# Antibody design against a 5-nitroimidazole resistance protein

The target is a 5-nitroimidazole antibiotic resistance protein from Eubacteriales.

Target sequence: MKMRRANKEVKNWNEIMEIIRRSETIRLGIHAQPFPYVVPVSFGYEEVDGVLFLYIHGAAEGYKHTLLKENNNVCVEADILHRYVHSEAKSGSILTADYESVIGFGVAEPVFGNEAKKGIDLICSHCGYHGFECNNAILSHIKIYKITLQSITGKKRFEDSEDIKSYIAFNNVRQEKVKKD

Starting antibody Fv, numbered sequentially along each chain: VH: EVQLQESGPSLVKPSQTLSLTCSVTGDSITNNALSWIRKFPGNKLEYMGYINFNGATGYHPSLKSRISITRDTSKNQYYLQLNSVTTEDTATYYCARLALKYWGQGTSVTVSS VL: DIVLTQSPATLSVTPGDSVSLSCRASQSVKYTLHWYQQKSHESPRLLIKYDGTLLSGIPSRFSGSGSGTDFTLSINSVETEDFGMYFCQQEEGNLRTFGGGTKLEIK

Folding the sequences together gives this model.
């Protein structure tokens, strides 16, 4: 029987939120023709009554704003690559990525006034800046979108360092057992 | 169009468990969160708690020891259970979604001997 | 918990009057305060989010103002359809709380 090591699905809400908290940017997937459009963006976020909202910004004129007017359904991706895990097996060296990621889907809508100011505050706070004052002149030059997430799932390869150690040991043992005869 | 409809008993005796259902039509609940709110006879509104699309729950601290919010995605329904009720739990109960933007019609519950 | 105090509890007016409803928070909620209307035998309806943003379909005679701890819902030239309960609600704290409501009734 062949042993398998599968990525661990992350459905625990607190674990998903921790991946979001540690991510500096997201990849925002936007419907476009003929090819999908993906753009990395800085973001802020909040959780209200179990609903995850993301906030992004950009210039008031731009390609992503044009696309979002036509179709505001979006994909959100974030990932953290910690390292590559190296193990030595008889068949050669094995490299496995030690990563975690989230993929979510939602609807992006423009926000204005105090809601946009809240969005800017959340973006700045997530980026490590506090006390940024936004006035109406600044708001007229940028567009803030609020993304309401409708689903989000996570993945990670390894739970912790003990899981990595077990994986390396399993590879050595598995290779030895498969080699008989 | 998405519609929310609360249902359950209109009269419950003290010390019993109140059980309510929120039925959703026009959309699947798999990708949505749902909140329960109640309105007391003096028009005071109280946020009770939520369940999100991952099944995570959050409850008002004063209710945490006796409230349970669950769902059945195959029936497209959410459930509220409130244990050990007293007359102080007499209220109109609402389910609401999208951060309290869309509300059901409400169901009135009286807790009385 | 953030306590929201609405005043007056009841406001009796004639259609055509202009009115102001007060909501005061026990601590700053910055600008994360929302207003709901509930007519008799209806569910609450979100009117204004983040103090000043009217939802789609809400008449321009409604407006919100204030910041921090003191907020006002204004109705210029009350119409007969405006009578009912008005609630404020905050989302700054970990626990969502509502004001006690103001009943707007015909004189």
């Amino acid at each position: 029987m062949k042993m398998r090591r599968a990525n661990k699905e992350v459905k625990n809400w607190n674990e998903i939120m921790e991946i979001i908290r540690r991510s500096e940017t997201i990849r925002l997937g936007i419907h476009a023709q003929p090819f999908p459009y993906v753009v990395p963006v800085s973001f802020g976020y909040e959780e209200v009554d179990g609903v995850l909202f993301l906030y992004i910004h950009g210039a008031a004129e731009g390609y992503k704003h044009t696309l979002l007017k036509e179709n505001n359904n979006v994909c959100v991706e974030a990932d953290i690559l910690h390292r590559y895990v190296h193990s030595e097996a008889k068949s050669g060296s094995i490299l496995t990525a030690d990563y975690e990621s989230v993929i979510g889907f939602g609807v992006a809508e423009p926000v204005f006034g105090n809601e946009a100011k809240k969005g800017i505050d959340l973006i700045c706070s997530h980026c490590g800046y506090h006390g940024f004052e936004c006035n109406n002149a600044i708001l007229s030059h940028i567009k803030i979108y609020k993304i309401t997430l409708q689903s989000i799932t996570g993945k990670k390869r390894f739970e912790d360092s003990e899981d990595i150690k077990s994986y390396i040991a399993f590879n050595n043992v598995r290779q030895e057992k498969v080699k008989k005869d | 169009e998405v519609q929310l409809q609360e249902s359950g008993p209109s009269l419950v005796k003290p010390s019993q468990t109140l059980s309510l259902t929120c039925s959703v039509t026009g959309d699947s609940i798999t990708n949505n969160a749902l909140s329960w709110i109640r309105k007391f006879p003096g028009n005071k509104l109280e946020y009770m708690g939520y369940i999100n699309f991952n099944g995570a729950t959050g409850y008002h601290p004063s209710l945490k020891s006796r409230i349970s919010i669950t769902r059945d995605t195959s029936k497209n329904q959410y459930y509220l259970q409130l244990n050990s009720v007293t007359t102080e739990d007499t209220a109109t109960y609402y389910c609401a979604r999208l951060a309290l933007k869309y509300w059901g019609q409400g169901t009135s519950v009286t807790v009385s001997s | 918990d953030i306590v929201l105090t609405q005043s007056p509890a009841t406001l009796s007016v004639t259609p055509g009057d202009s009115v102001s409803l007060s909501c005061r928070a026990s601590q700053s909620v910055k600008y994360t305060l929302h207003w709901y209307q509930q007519k008799s035998h209806e569910s609450p309806r979100l009117l204004i989010k983040y103090d000043g943003t009217l939802l789609s379909g809400i008449p321009s005679r409604f407006s919100g103002s204030g910041s921090g701890t003191d907020f006002t819902l204004s109705i210029n030239s009350v119409e007969t359809e405006d009578f009912g309960m008005y609630f404020c609600q905050q989302e700054e704290g970990n626990l969502r709380t509502f004001g006690g409501g103001t009943k707007l009734e015909i004189k």

Every structure and effect on binding described here came from computation, not experiment.

1. The first candidate combined VH N54F with VL T32R and E91D. VH N54 had hydrogen-bonded to the backbone of target K11 and touched W13, while VL T32 rested against target K118 and VL E91 formed a salt bridge with it. The variant showed greatly reduced predicted binding. No reliable pose emerged. An arginine beside a lysine, a shorter acid and a lost hydrogen bond were all plausible causes.

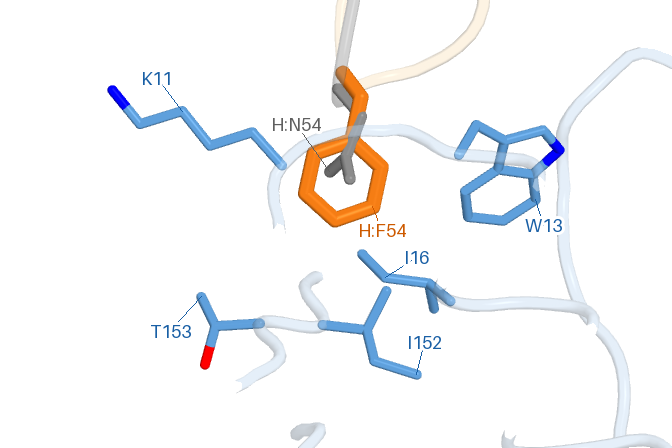
VH N54F near target K11, W13 and I152, with the old side chain gray, the new one orange and target residues blue. In every panel, a dashed line is a polar contact in that particular model; only those that persist from model to model count as bonds in the text.

2. Next came VL Y31V, D51T and R96K. VL Y31 had lain against target N114, K117 and K118 and hydrogen-bonded to D121. VL D51 grazed target N114, and VL R96 paired with target D49. This variant was predicted to bind far worse, and its position was uncertain. Valine lacks tyrosine's reach and hydroxyl, and lysine keeps arginine's charge without its geometry, so either could have hurt.

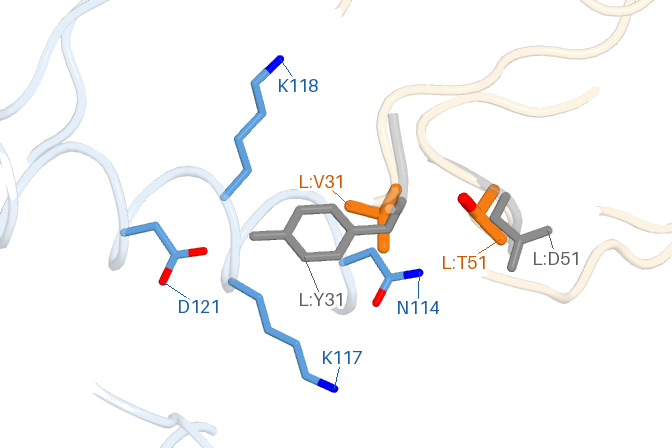
VL Y31V and D51T beside target N114, K117, K118 and D121.

3. VH F53L was tried alone. The phenylalanine, in CDR-H2, had nestled among target W13, L149, Q150, S151 and I152. With this change, binding was expected to be much poorer. The model could not place the antibody with confidence, suggesting that the smaller leucine could not stand in for the ring in the loop as it then was.

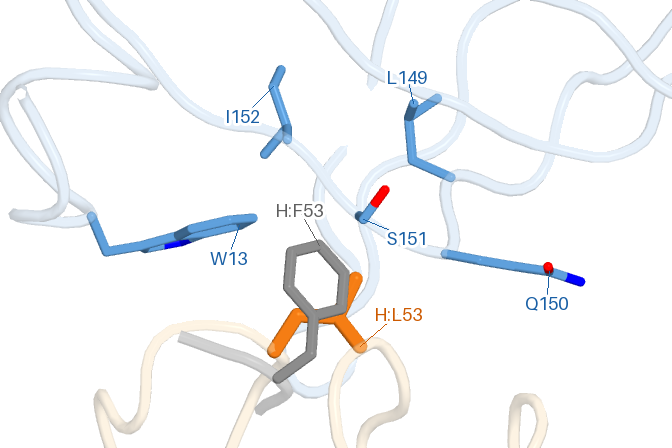
VH F53L among target W13 and L149 through I152.

4. This candidate joined VH N52R and F53Y with VL Y31V. VH N52 had hydrogen-bonded to the backbone of target G50, VH F53 sat by target W13, and VL Y31 covered the helix carrying target K118. The variant showed sharply reduced binding in the prediction, with no trustworthy pose. A long arginine may have fitted badly where asparagine met the backbone, but both ends of the interface had changed at once.

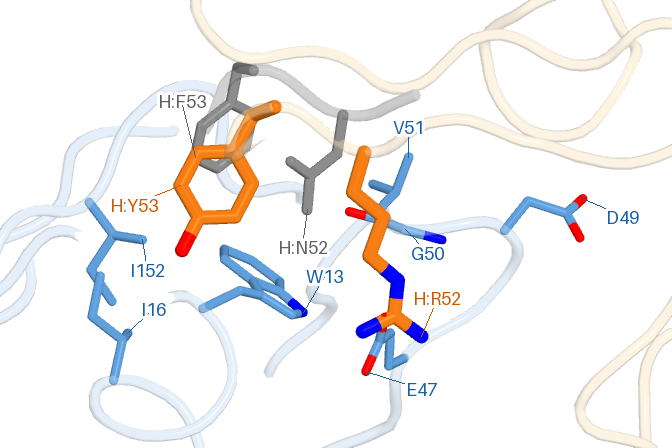
VH F53Y and N52R near target W13, D49, G50 and I152.

5. VH Y50M and N54L were paired with VL Y50D. VH Y50 had hydrogen-bonded to target E47 and leaned on D49 and G50, and VH N54 met target K11 and W13. VL Y50 lay against target N114, E115 and K118. The variant was modelled as binding far worse, without a dependable pose. Losing both rings and placing an acid near target E115 could explain that, so the result said little about the leucine.

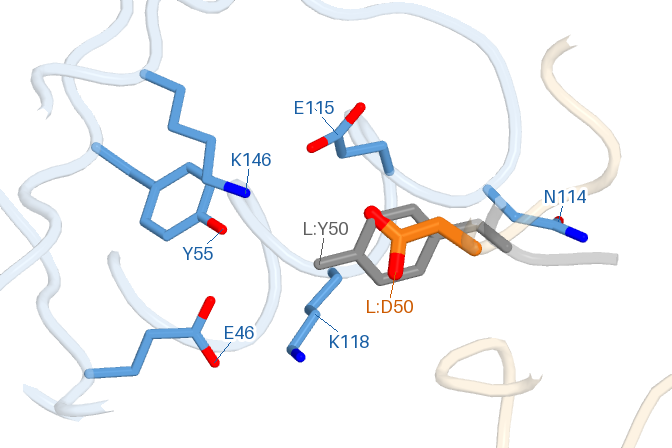
VL Y50D near target E46, N114, E115 and K118.

6. The next changes were VH N31T, F53L and N54V. VH N31, in CDR-H1, had touched target Q150, VH F53 covered target W13 and the L149–I152 strand, and VH N54 bonded to the backbone of target K11. With all three made, predicted binding was better, and this candidate became the baseline. VH T31 still met target Q150, VH L53 touched target W13, Q150 and S151, and VH V54 rested on target W13 without the hydrogen bond. Since F53L alone had fared badly, its effect evidently depended on the accompanying changes. Perhaps a nonpolar neighbor helped it settle against the tryptophan.

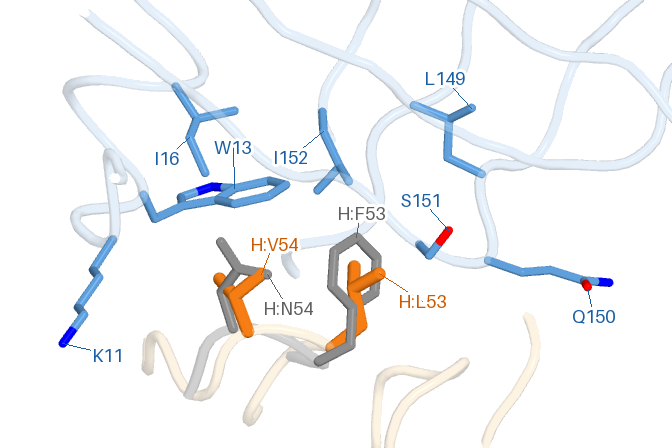
VH F53L and N54V against target W13, Q150, S151 and I152.

7. VH T31L was combined with VL Y31W and D51G. In the new baseline, VH T31 touched target Q150, VL Y31 lay across target N114, K117 and K118, and VL D51 brushed target N114. The variant showed reduced computed binding. The tryptophan kept the tyrosine's partners, and VH N52 gained contact with target W13, but VH L31 hardly reached target Q150 and VL G51 made no lasting contact. Those losses may have outweighed the gain.

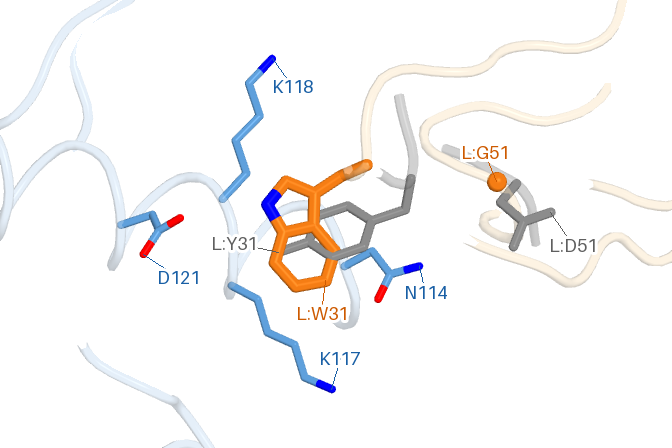
VL Y31W and D51G beside target N114, K117 and K118.

8. VH V54L lengthened a side chain that had rested only on target W13. The variant was predicted to bind better and became the baseline. Leucine kept that contact and also reached target I152. Its extra carbon probably let it cover more of this hydrophobic patch, and here the gain belonged to a single change.

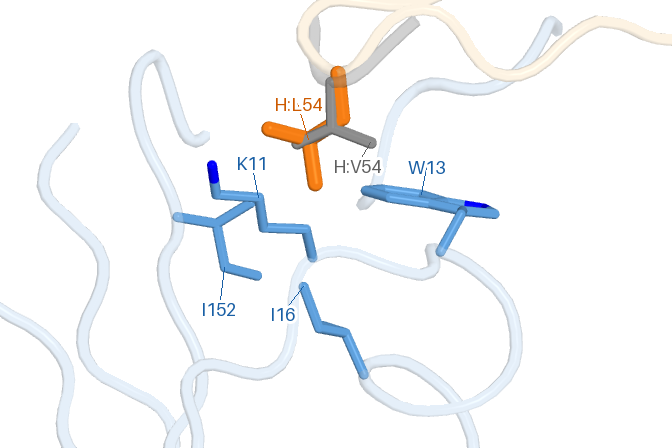
VH V54L near target K11, W13, I16 and I152.

9. This candidate carried VH L98A with VL T32D and G52A. VL T32 had touched target K118, while the other two residues had no steady contact with the target. With these changes, binding was expected to be better, and all three were carried forward. VL D32 added a salt bridge to target K118, and neither alanine engaged the target. The charge pair was the likeliest explanation, though the alanines could have helped indirectly by shaping their loops.

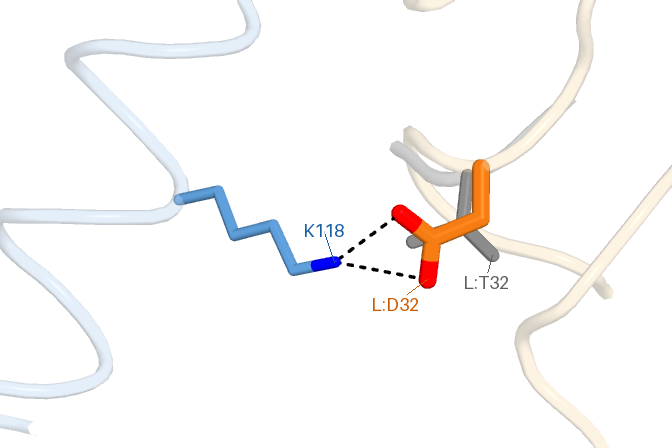
VL T32D beside target K118.

10. VL D32E, Y50F and R96L came next. VL D32 and R96 had formed salt bridges with target K118 and D49, respectively. VL Y50 lay on target E115 and K118, with a backbone hydrogen bond to N114 and another hydrogen bond to K146. The variant showed much weaker predicted binding. VL E32 still paired with target K118 but came close to the like-charged E46. VL F50 kept only target E115, and VL L96 scarcely reached target D49. Lost polar contacts and new repulsion probably added up.

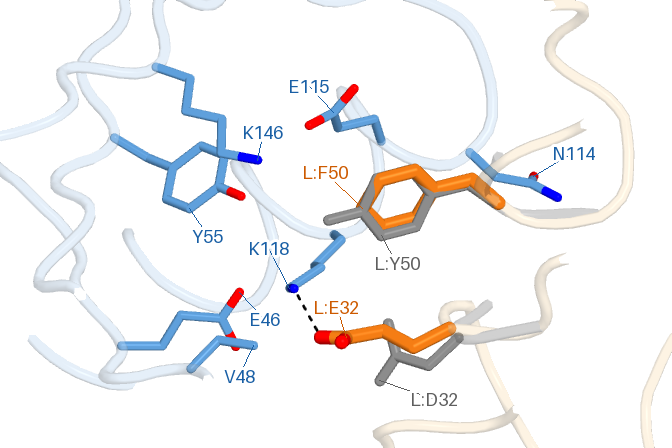
VL Y50F and D32E near target E46, E115, K118 and K146.

11. VH L53Q and L54F were combined with VL D32E. Both leucines had rested on target W13 and I152, and the aspartate paired with target K118. This variant was computed to bind far worse, and no convincing pose was found. A polar glutamine and a bulky ring may have suited the hydrophobic patch poorly, though the longer acid was also suspect.

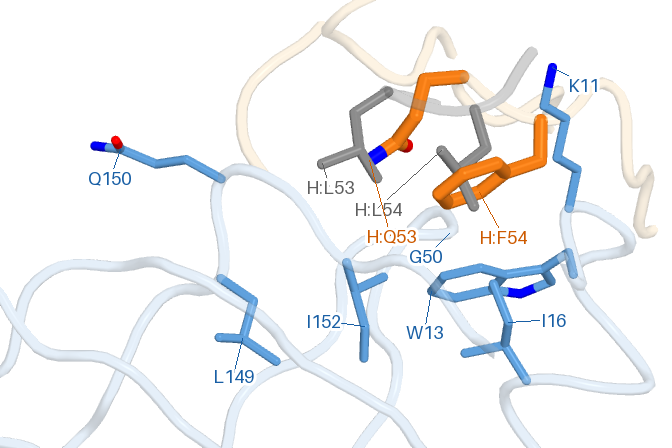
VH L54F and L53Q near target W13, Q150 and I152.

12. VL E91S shortened a CDR-L3 residue that had originally paired with target K118 but now leaned on target V48. With this change, binding was likely to be comparable, and the baseline stayed. Serine only grazed target V48. That contact apparently mattered little, and with VL D32 serving the lysine, the glutamate seemed dispensable.

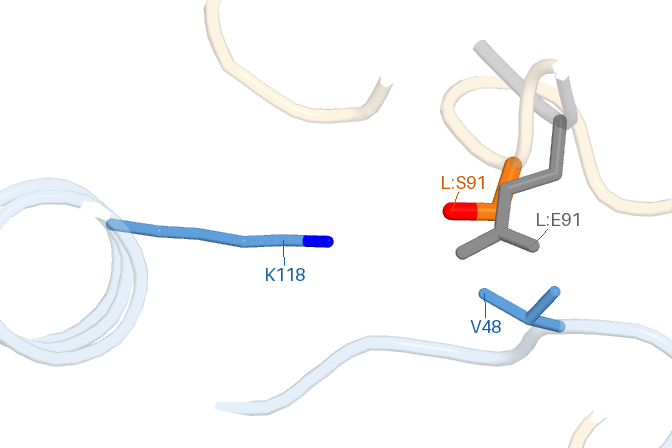
VL E91S near target V48 and K118.

13. This candidate changed three tyrosines: VH Y50G, VL Y31G and VL Y50H. The first had covered target D49 and G50, and the VL pair lay along the helix spanning target N114 to K118. The variant showed a large drop in predicted binding and could not be placed reliably. Glycine has no side chain to replace a ring, so much of the contact surface was presumably gone.

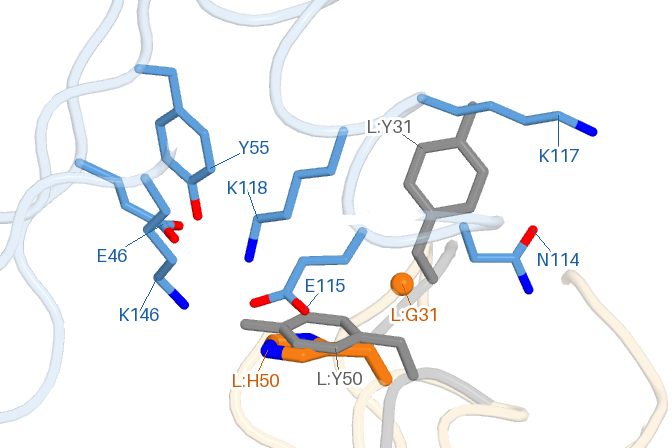
VL Y50H and Y31G near target N114, E115, K117 and K118.

14. VH L54N restored the starting residue where leucine had touched target W13 and I152. The variant was predicted to bind worse. Asparagine hydrogen-bonded to the backbone of target K11 and I152 and still met W13. However, VH N52 and L53 both lost contact with target W13, and VH L53 also left target S151. The hydrogen bonds apparently did not repay the looser packing, which may also explain why F53L struggled beside VH N54 in candidate 3.

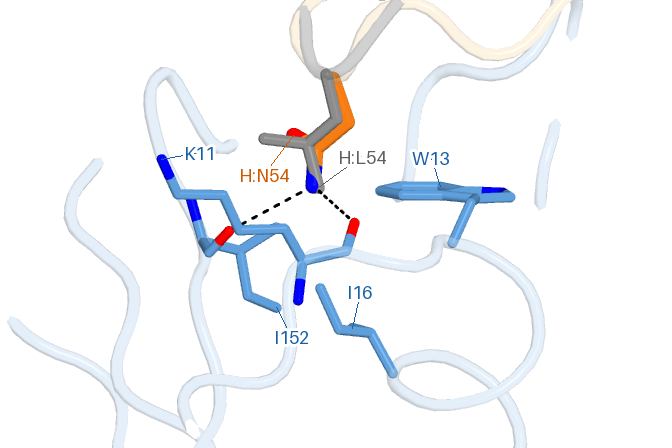
VH L54N near target K11, W13 and I152.

15. VH S35E was joined by VL Y50L and R96L. VH S35 had brushed target D49, VL R96 formed a salt bridge with that aspartate, and VL Y50 spanned target E115, K118 and K146. With these changes, binding was expected to be far poorer. No credible pose emerged. Removing a positive partner from target D49 while adding an acid nearby was probably unfavorable, as was losing the tyrosine.

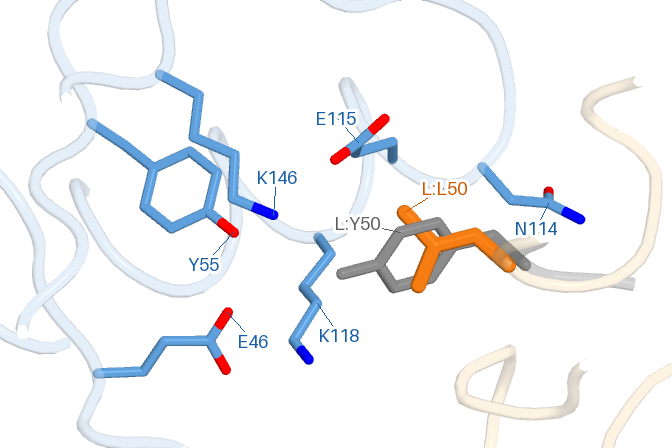
VL Y50L near target N114, E115, K118 and K146.

16. VH A56F was combined with VL Y50H and R96H. VH A56 had touched target W13, VL Y50 reached target N114, E115, K118 and K146, and VL R96 paired with target D49. The variant showed greatly reduced modelled binding. VH F56 still met target W13. VL H50 hydrogen-bonded to target N114 and E115 but lost both lysines, and VL H96 offered target D49 a hydrogen bond in place of the salt bridge. Shorter, mostly uncharged histidines may have been weak substitutes, though the phenylalanine could have contributed.

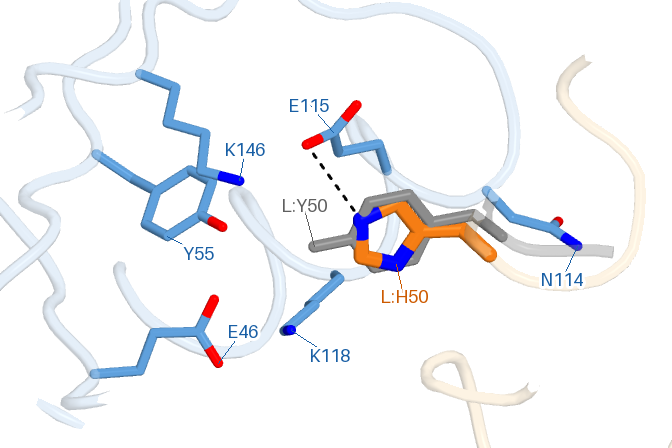
VL Y50H near target N114, E115, K118 and K146.

17. VH Y50F removed the hydroxyl from a ring that lay on target D49 and G50 and no longer hydrogen-bonded to E47. The variant was predicted to bind about as well, so the baseline was kept. Phenylalanine made the same contacts, while VL E91 ended up near the like-charged target E46. The ring seemed to matter more than its hydroxyl.

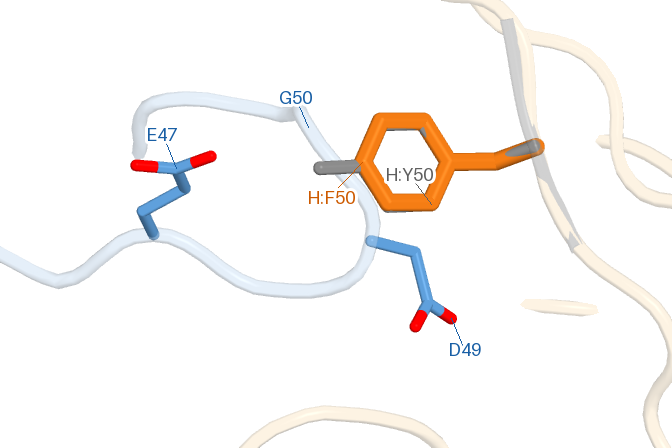
VH Y50F beside target E47, D49 and G50.

The best design was candidate 9, carrying VH N31T, F53L, N54L and L98A with VL T32D and G52A. It was predicted to bind far better than the starting antibody, with a confidently modelled interface.

Final sequence: VH: EVQLQESGPSLVKPSQTLSLTCSVTGDSITTNALSWIRKFPGNKLEYMGYINLLGATGYHPSLKSRISITRDTSKNQYYLQLNSVTTEDTATYYCARAALKYWGQGTSVTVSS VL: DIVLTQSPATLSVTPGDSVSLSCRASQSVKYDLHWYQQKSHESPRLLIKYDATLLSGIPSRFSGSGSGTDFTLSINSVETEDFGMYFCQQEEGNLRTFGGGTKLEIK

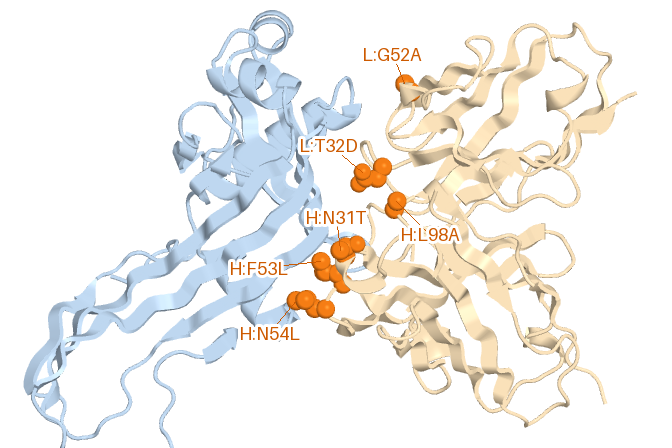
The final complex, with the target pale blue, the antibody pale orange and side chains that differ from the start as orange spheres.

At target W13 and I152, the predictions favored hydrophobic packing from CDR-H2. The clearest evidence was at VH 54, where leucine beat both valine and asparagine. Leucine at VH 53 worked with a nonpolar neighbor, so those positions are best considered together. Nearby, VH T31 touched target Q150 and VH A56 touched target W13.

Around target D49 and G50, the favored arrangement was a positive VL R96, hydrogen bonds from VH Y47 and N52, and a ring at VH 50, either tyrosine or phenylalanine. Along the target's N114–K118 helix, it was tyrosines at VL 31 and 50, a short acid at VL 32 for target K118, and VL K49 opposite target E115. VL 91 tolerated serine.

The predictions argued against trading the hydrophobic contact at VH 54 for hydrogen bonds, or bringing extra negative charge toward target D49 and E115. A longer acid at VL 32 risked repulsion from target E46. Every candidate that replaced VL Y31, Y50 or R96 also had weaker predicted binding, although each carried other changes, so their individual importance remained an inference.